# Fitting a nanobody to a transposase-like protein

The surface this nanobody covers is a patch of β-strands and neighboring loops, where acidic side chains lie beside an arginine and aromatic rings. It belongs to a transposase-like Mu C-terminal domain-containing protein from Chloroflexota. All structures and binding effects here are computed, not measured, and may be mistaken.

Target sequence: MLHQHLSRLYATIYSRGEIEVERFCVKQPSMLRGRIAGRLRFYDGSTLEFEEILELQKTRRITKVYYKYHYQHADGTLVFRYDNAPHHPEVPTFPDHLHIEDRVEAAEPPDLSDVLRKIDGLLYPTGQREGTPDKRGGEEDDA

Starting nanobody: EVQLVESGGGVVQPGGSLRLSCVASRITVSRTIMAWYRQTPGNQRDWLATITREGRLHYADSVKGRFTVSRDNAKNTVYLQMNSLRPEDTALYYCRDFGSGYWGQGTLVTVSS

Predicted complex (target, then binder):
């Protein structure tokens, strides 16, 4: 079950051609617990730093007991962060919440695909994500 | 397979300038996202700058105002103009194509008095 989650995560990250994976780390601090952390760089210099701590339950269900998805501009200014640190009991989704600029909002727990989709909306507001160029130099292009 | 060949590194005094070149083959630099990274001893590569397919430029704060990315599509080459160099700019400099998964060997820049 942890291995299937990791495989899905790998596929999500490495299928994207406009993201540089600057760091990716997987650890198992116990037999029932896994930790995944990484840093993704986008073309404009923005980054997503993420961390997930997963537990395998006795029912064989995987629970994400801790997460942080921290997206920032190239200068380090926060754009948004999803996390479940128990510091905001005022939100209806406690402990799950979203930091956006200087606010904290209710948010359902995301997965990495949800977070990447949100980032795509910020980077490509017209939906033009698919402008990937031809990488084979010397193919017929109009001179 | 993509090939990226960096050149133009050398030894320069603080305050000096260098221009690095990255000649690409098997890709067209105007049709992909190109970036510059550098690496000091200690193993982490740091992002410096990106030029998008559309020619938009993005810079890390540590080099903004001192470094400039450009490209010459006819030569399939990307450049990094480095001005006002400092000792902390001493590093191995790499050119990067985001879509390739490939790193070149880099070009060494040493800034020392």
């Amino acid at each position: 079950m942890l291995h299937q989650h990791l495989s899905r995560l790998y596929a999500t990250i490495y299928s994207r051609g406009e993201i540089e994976v600057e760091r990716f780390c997987v650890k198992q601090p116990s037999m029932l617990r896994g930790r995944i952390a990484g840093r993704l760089r986008f073309y404009d210099g923005s980054t997503l730093e993420f961390e997930e701590i997963l537990e395998l339950q006795k029912t064989r269900r995987i629970t994400k007991v801790y997460y942080k998805y921290h997206y920032q501009h190239a200068d380090g200014t926060l754009v948004f962060r999803y996390d479940n640190a128990p510091h905001h009991p005022e939100v209806p989704t406690f402990p799950d919440h979203l930091h956006i600029e200087d606010r904290v909002e209710a948010a359902e727990p995301p997965d990495l695909s949800d977070v990447l989709r949100k980032i795509d909306g910020l980077l490509y507001p017209t939906g033009q994500r698919e402008g990937t160029p031809d990488k084979r130099g010397g193919e017929e292009d109009d001179a | 397979e993509v090939q990226l060949v960096e050149s133009g590194g050398g030894v320069v005094q603080p305050g000096g300038s260098l221009r690095l070149s990255c000649v690409a083959s098997r890709i067209t630099v105007s049709r992909t996202i190109m970036a510059w990274y550098r690496q000091t001893p200690g193993n982490q590569r740091d992002w410096l700058a990106t030029i998008t397919r559309e020619g938009r430029l993005h810079y890390a704060d540590s080099v903004k105002g001192r470094f400039t990315v450009s490209r010459d599509n006819a030569k399939n080459t990307v450049y990094l103009q480095m001005n006002s160099l400092r000792p902390e700019d001493t590093a191995l400099y790499y050119c990067r194509d985001f879509g390739s998964g490939y790193w070149g060997q880099g070009t060494l820049v040493t800034v020392s008095s």

Numbering is sequential along each chain, with no antibody scheme, and residues are the binder's unless marked as the target's.

Initially, Ile33 in CDR1 and Thr50, Thr52 and His58 in CDR2 gather around target Tyr43. In CDR3, Arg96 forms a salt bridge with target Glu20, and Phe98 lies across the strands. Each candidate is built on the current lead, the best design so far, and compared with it.

## CDR3 and its neighboring loops

The first candidate, p.Asp97Trp, is predicted to bind more tightly and becomes the current lead. Asp97 has no lasting partner, whereas tryptophan rests against target Arg136, while Ile27 and Thr28 pick up target Glu139 and Glu140. Both the broad ring and the removal of negative charge near an acidic surface may help.

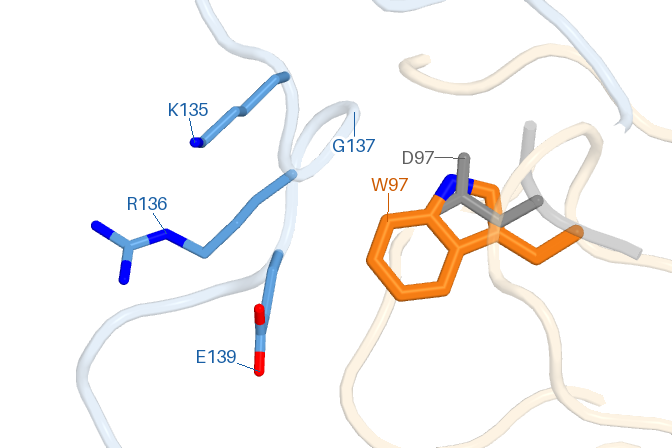
The p.Asp97Trp replacement, old side chain gray and new orange, with target Lys135, Arg136, Gly137 and Glu139 in blue. Dashes in these pictures mark polar contacts in a single prediction; the description keeps to bonds found in a majority of the models.

With p.Ile33His/p.Arg53Tyr/p.Phe98Arg/p.Ser100Lys, predicted affinity is much lower. In the current lead, Ile33 touches target Glu18 and Tyr43, Arg53 pairs with that glutamate, and Phe98 covers target residues 18–20 and 41–43. The candidate cannot be placed reliably, so lost hydrophobic contact is only one possible cause.

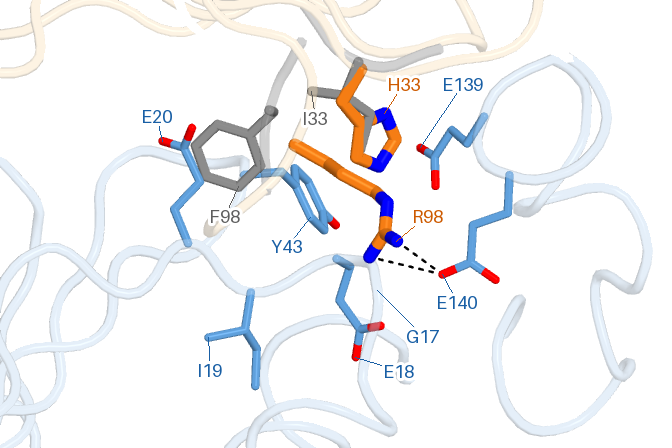
Replacements p.Phe98Arg/p.Ile33His near target Glu18, Ile19, Glu20 and Tyr43.

Next, p.Thr28Leu/p.Arg31Phe/p.Thr52Ile/p.Trp97Tyr is predicted to bind more weakly. Leu28 loses threonine's hydrogen bond to target Glu140, and Tyr97 grazes target Glu20 instead of meeting Arg136. Ile52 still touches target Tyr43, but the binder shifts and Thr50 loses its hydrogen bond to that residue's backbone.

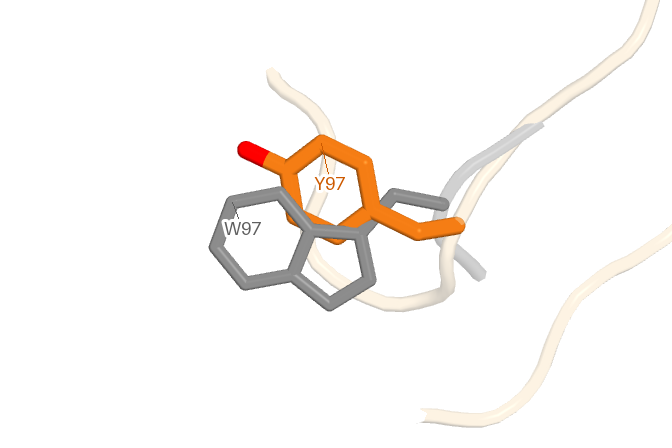
The p.Trp97Tyr replacement, with the old binder superimposed on the new pose.

On its own, p.Arg53Ala lowers predicted affinity. Alanine cannot keep the salt bridge to target Glu18 and finds no other partner here, which probably explains the decline. Ile27 also parts from target Glu139.

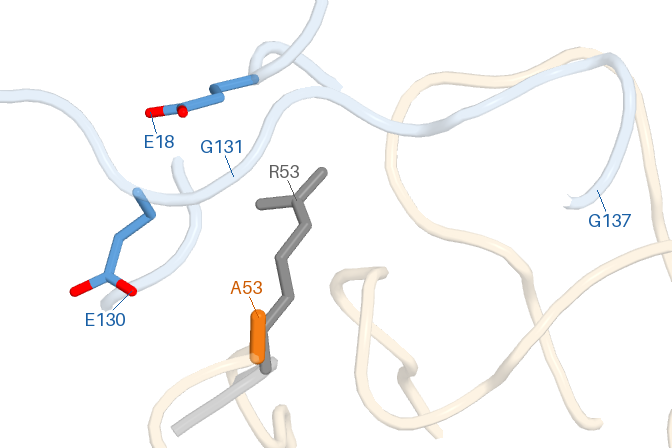
A view of p.Arg53Ala with target Glu18, Glu130, Gly131 and Gly137.

The pair p.Arg56Tyr/p.Gly99Leu is predicted to bind far more weakly. Arg56 only brushes target Tyr43, while the Gly99 backbone hydrogen-bonds to target Glu20. No dependable complex emerges; perhaps leucine disturbs a loop shape that glycine allows.

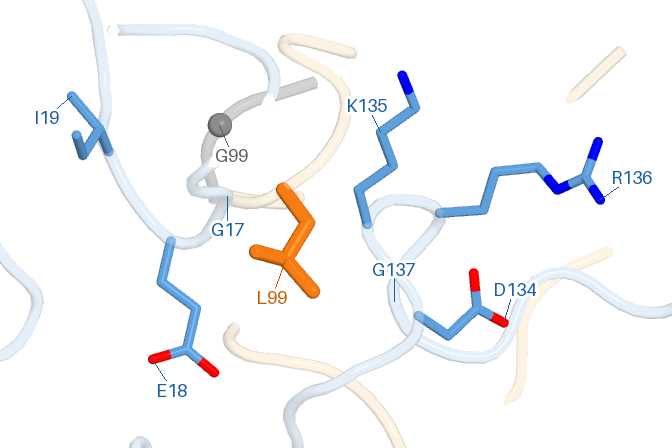
The p.Gly99Leu replacement overlaid on the earlier pose, near target Gly17, Glu18, Ile19 and Arg136.

For p.Glu54Arg/p.His58Phe/p.Trp97Asp/p.Gly99Phe, predicted affinity is far lower. Glu54 has no stable contact to lose, and His58 lies against target Tyr43 and Asp44. Removing the tryptophan and enlarging Gly99 are plausible culprits, but the new contacts cannot be modelled with confidence.

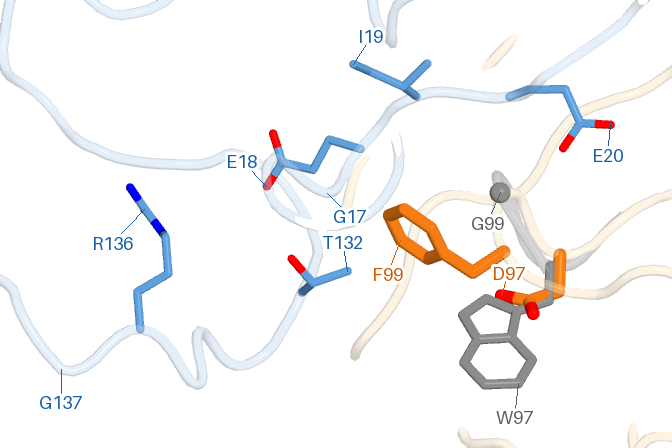
Replacements p.Gly99Phe/p.Trp97Asp with target Glu18, Glu20 and Arg136.

The candidate p.Arg31Ser/p.Ile33Pro/p.His58Phe/p.Trp97Asp is predicted to bind more weakly. Phe58 preserves histidine's contacts, but Pro33 lets go of target Glu18 and Tyr43, and Asp97 of target Arg136. As the binder moves, positions 27, 28 and 31 also disengage from the target's tail.

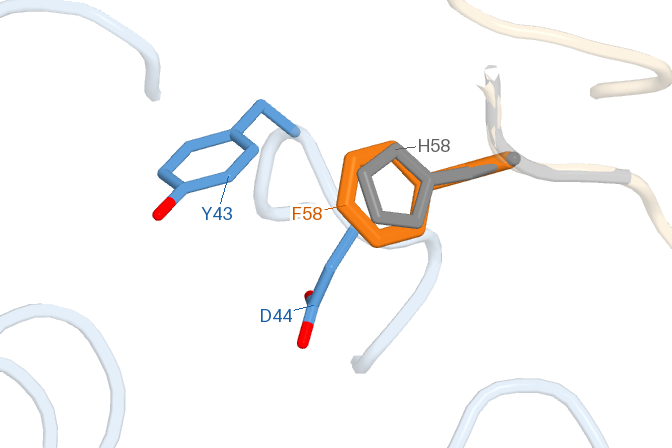
The p.His58Phe replacement beside target Tyr43 and Asp44.

## Around target Glu20

With p.Gly99Lys alone, predicted affinity is lower. Lysine keeps the backbone hydrogen bond to target Glu20 and adds others to the backbone of target Tyr14 and Arg16. However, the binder shifts, separating Phe98 from target Arg41 and Thr28 from target Glu140. The new bonds apparently do not repay those losses.

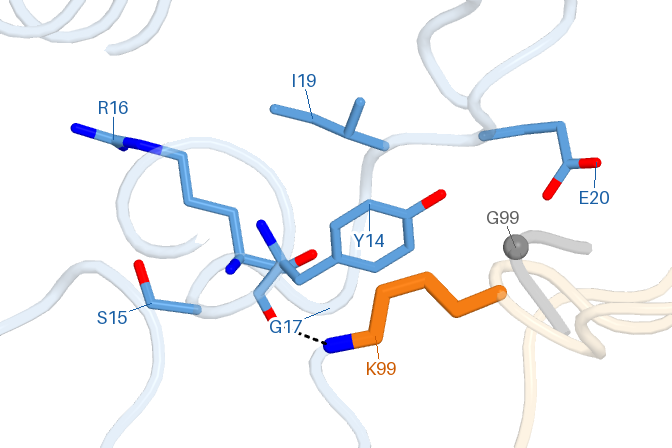
A view of p.Gly99Lys with target Tyr14, Arg16, Gly17 and Glu20.

The pair p.Arg96Tyr/p.Phe98Tyr is predicted to bind much more weakly. It removes the charge that pairs with target Glu20 and adds a hydroxyl to a closely surrounded ring. Either could be costly, and there is no trustworthy structure to distinguish them.

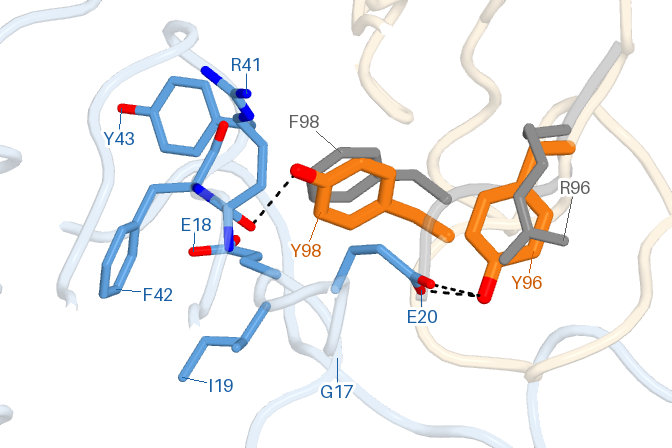
Replacements p.Arg96Tyr/p.Phe98Tyr among target Glu20, Arg41, Phe42 and Tyr43.

Predicted affinity for p.Thr28Arg/p.Arg53Phe/p.Phe98Leu/p.Gly101Thr is much lower. Gly101 has no regular partner, but the other replacements remove the side chains bonded to target Glu140 and Glu18, along with the ring covering the strands. The candidate's placement is uncertain, as is each replacement's share of the loss.

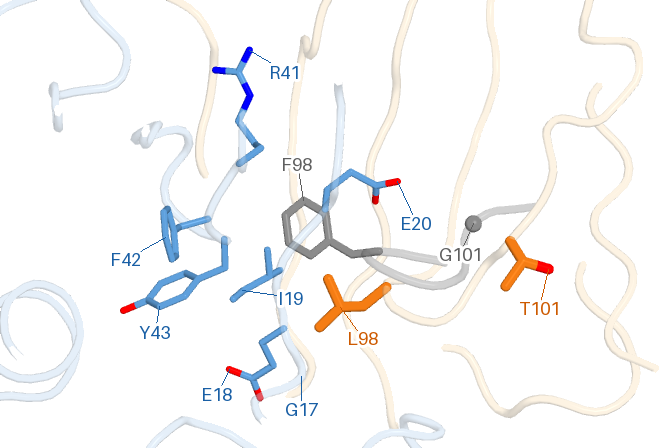
Replacements p.Phe98Leu/p.Gly101Thr overlaid on the earlier pose, with target Glu18, Glu20, Arg41 and Tyr43.

## CDR2, target Tyr43 and the target's tail

The candidate p.Thr52Val/p.His58Phe is predicted to bind more tightly and becomes the current lead. Valine exchanges threonine's hydroxyl for a methyl group, stays against target Tyr43 and also reaches target Glu130. Phe58 retains the contacts with target Tyr43 and Asp44. Less polar neighbors may suit the tyrosine ring, enough to outweigh a shift that releases Ile27 and Thr28 from the tail. Neither replacement can be credited alone.

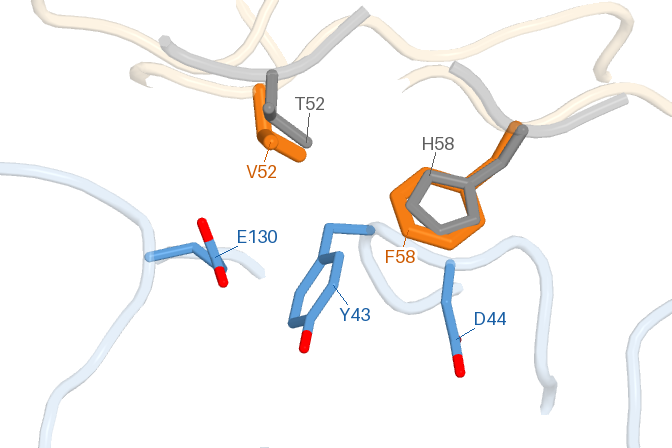
Replacements p.Thr52Val/p.His58Phe with target Tyr43, Asp44 and Glu130.

Adding p.Arg26Lys/p.Arg31Phe/p.Arg53Ala/p.Glu54Arg gives higher predicted affinity, and all four are carried forward. Glu54 sits close to the like charge of target Glu130. In the repositioned binder, Arg54 forms a salt bridge there, hydrogen-bonds to the backbone of target Arg129 and Thr132, and touches target Gln128 and Asp134. Phe31 meets target Pro133, while position 26 remains unengaged.

Ala53 now makes a backbone-to-backbone hydrogen bond with target Glu130. The arginine it replaces has already lost its salt bridge to target Glu18, which may explain why a previously harmful replacement is accommodated. The charge reversal at 54 is an appealing explanation for the gain, but it is not isolated.

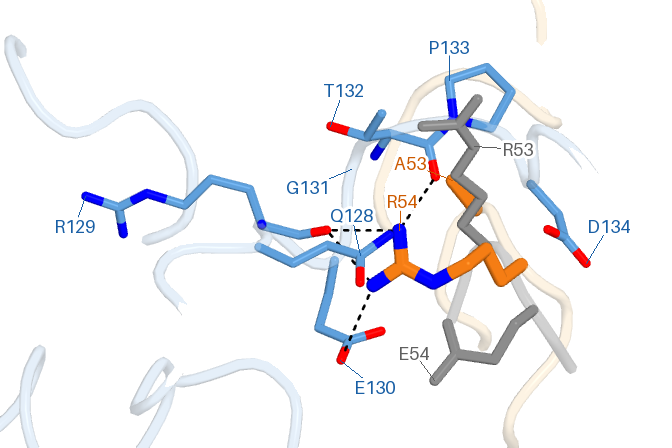
Replacements p.Arg53Ala/p.Glu54Arg along target Gln128 through Asp134.

## CDR3 at the edge of the strands

With p.Ser100Lys, predicted affinity is far lower. Ser100 has no persistent target contact and the candidate yields no reliable complex, so the contacts leave this result unexplained.

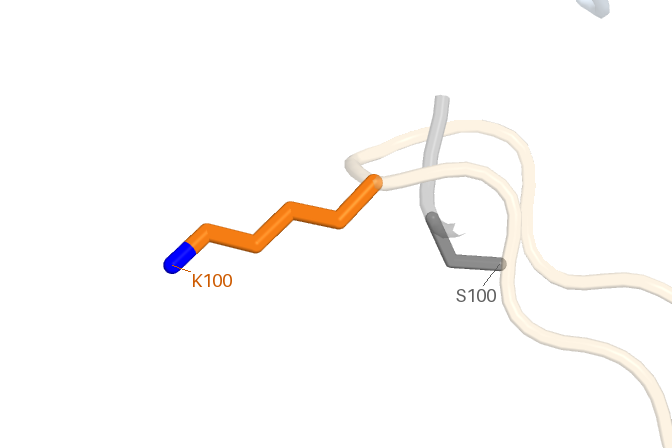
The p.Ser100Lys replacement overlaid on the earlier pose.

The reversion p.Trp97Asp is predicted to bind much more weakly. Trp97 now only skims target Glu20, so lost contact hardly accounts for the drop. Aspartate might repel that glutamate, or tryptophan might support the loop's shape, but no convincing arrangement emerges to settle it.

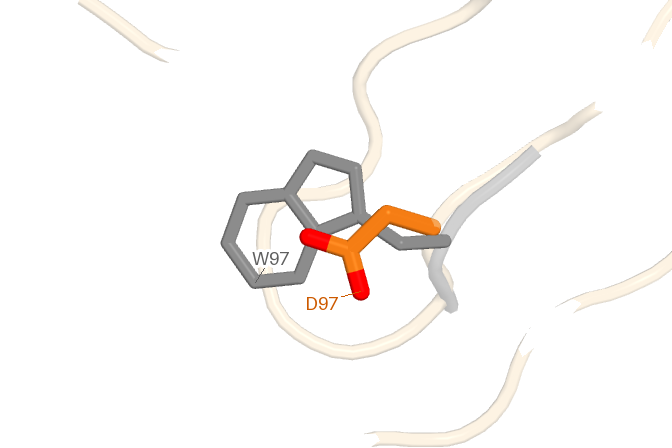
The p.Trp97Asp replacement superimposed on the earlier pose.

For p.Ile33Gln/p.Phe58Thr/p.Phe98Gly/p.Gly99Val, predicted affinity is much lower. Ile33, Phe58 and Phe98 all touch target Tyr43 in the current lead. Making them smaller or more polar probably dismantles that hydrophobic cluster, though the new geometry is unresolved.

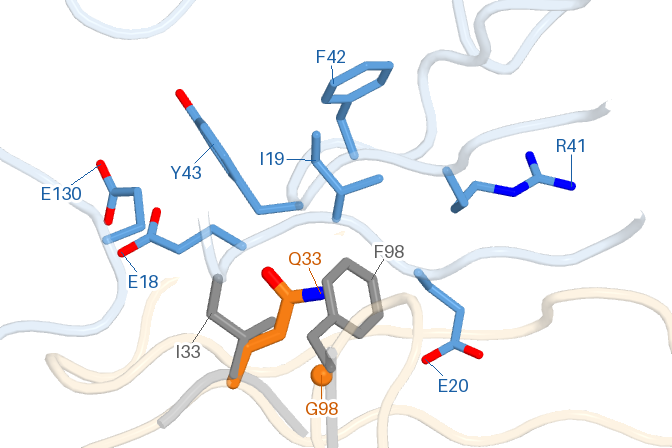
Replacements p.Ile33Gln/p.Phe98Gly overlaid on the earlier pose, with target Glu18, Arg41, Tyr43 and Glu130.

The candidate p.Ser30Phe/p.Arg96Tyr/p.Trp97Leu/p.Gly99Ser is predicted to bind far more weakly. Ser30 has no firm partner, while the other positions all border target Glu20. Losing the Arg96 salt bridge may matter, but the complex is too uncertain to say.

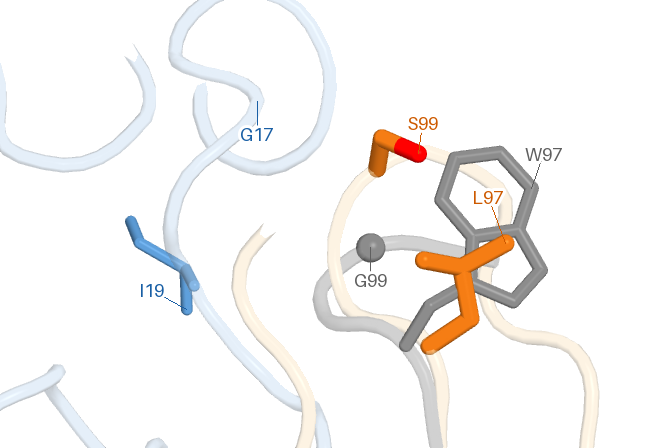
Replacements p.Trp97Leu/p.Gly99Ser overlaid on the earlier pose, near target Gly17 and Ile19.

With p.Arg54Asp/p.Arg56Lys/p.Phe98Ser/p.Gly99Tyr, predicted affinity is far lower. Position 54 becomes acidic again where it faces target Glu130, the Phe98 ring disappears, and Gly99 gains bulk. Any of these could contribute, and no credible binding position is found.

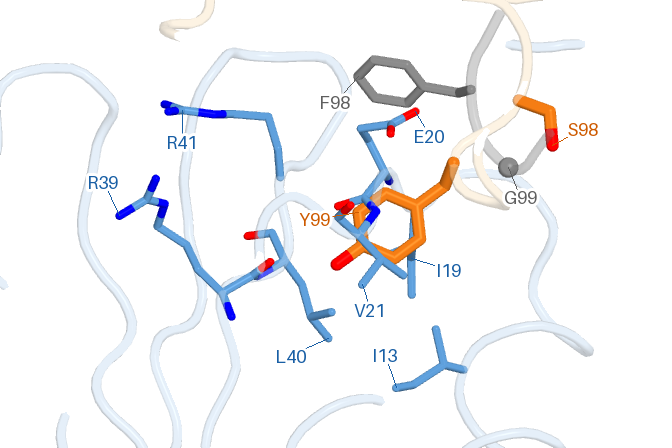
Replacements p.Phe98Ser/p.Gly99Tyr overlaid on the earlier pose, with target Ile19, Glu20, Arg39 and Arg41.

The single replacement p.Gly99Asp is predicted to bind much more weakly. Gly99 lightly touches target Ile19 and Glu20, and the aspartate cannot be located reliably. It may both restrict the loop and repel the glutamate, which would fit the milder penalty for lysine in an earlier lead.

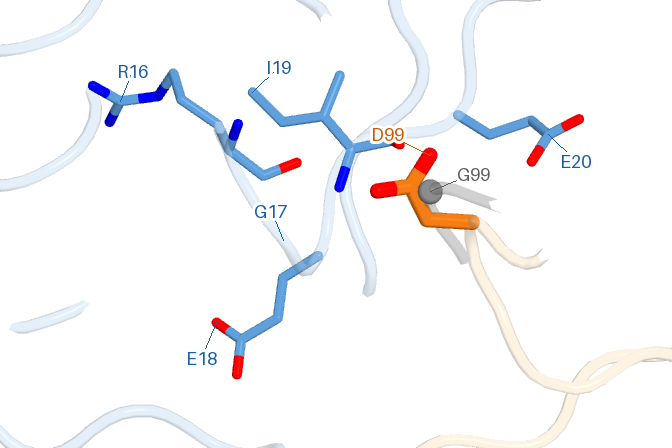
A view of p.Gly99Asp with target Arg16 through Glu20.

## The whole interface

The best design carries p.Arg26Lys/p.Arg31Phe/p.Thr52Val/p.Arg53Ala/p.Glu54Arg/p.His58Phe/p.Asp97Trp. Its predicted affinity is far higher than the starting nanobody's, and its interface is modelled with moderate confidence.

Final nanobody: EVQLVESGGGVVQPGGSLRLSCVASKITVSFTIMAWYRQTPGNQRDWLATIVARGRLFYADSVKGRFTVSRDNAKNTVYLQMNSLRPEDTALYYCRWFGSGYWGQGTLVTVSS

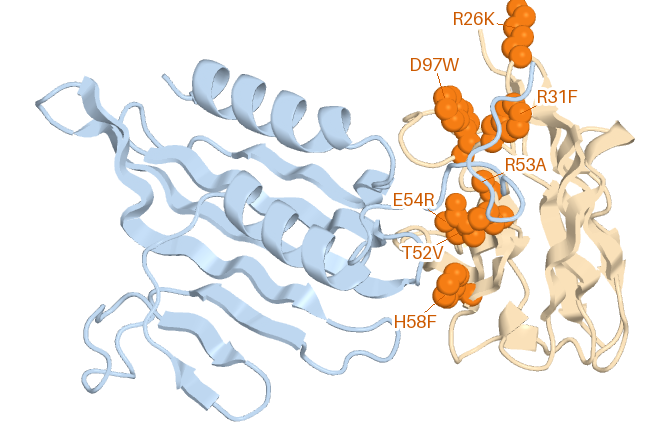
The final complex, target pale blue and binder pale orange, with side chains that differ from the start as orange spheres.

The predictions favor a largely hydrophobic collar around target Tyr43, made of Ile33, Val52, Phe58 and Phe98, with Thr50 hydrogen-bonding to the tyrosine's backbone. Framework residues, never varied here, extend the interface: Tyr37 and Gln44 hydrogen-bond to target Glu22 and Arg39, and Trp47 lies against target Arg41.

They also favor positive charge where it has a definite partner, with Arg96 at target Glu20 and Arg54 at target Glu130. Small Ala53 and aromatic Phe31 accompany Arg54 along the tail, though these three are supported only as a group.

In CDR3, the predictions favor keeping Trp97, Phe98, Gly99 and Ser100. Every candidate that alters Arg96 or Phe98 has much lower predicted affinity, although always alongside other replacements. The clearest things to avoid are aspartate at 97 or 99, lysine at 99 or 100, and removing a salt bridge with nothing to take its place.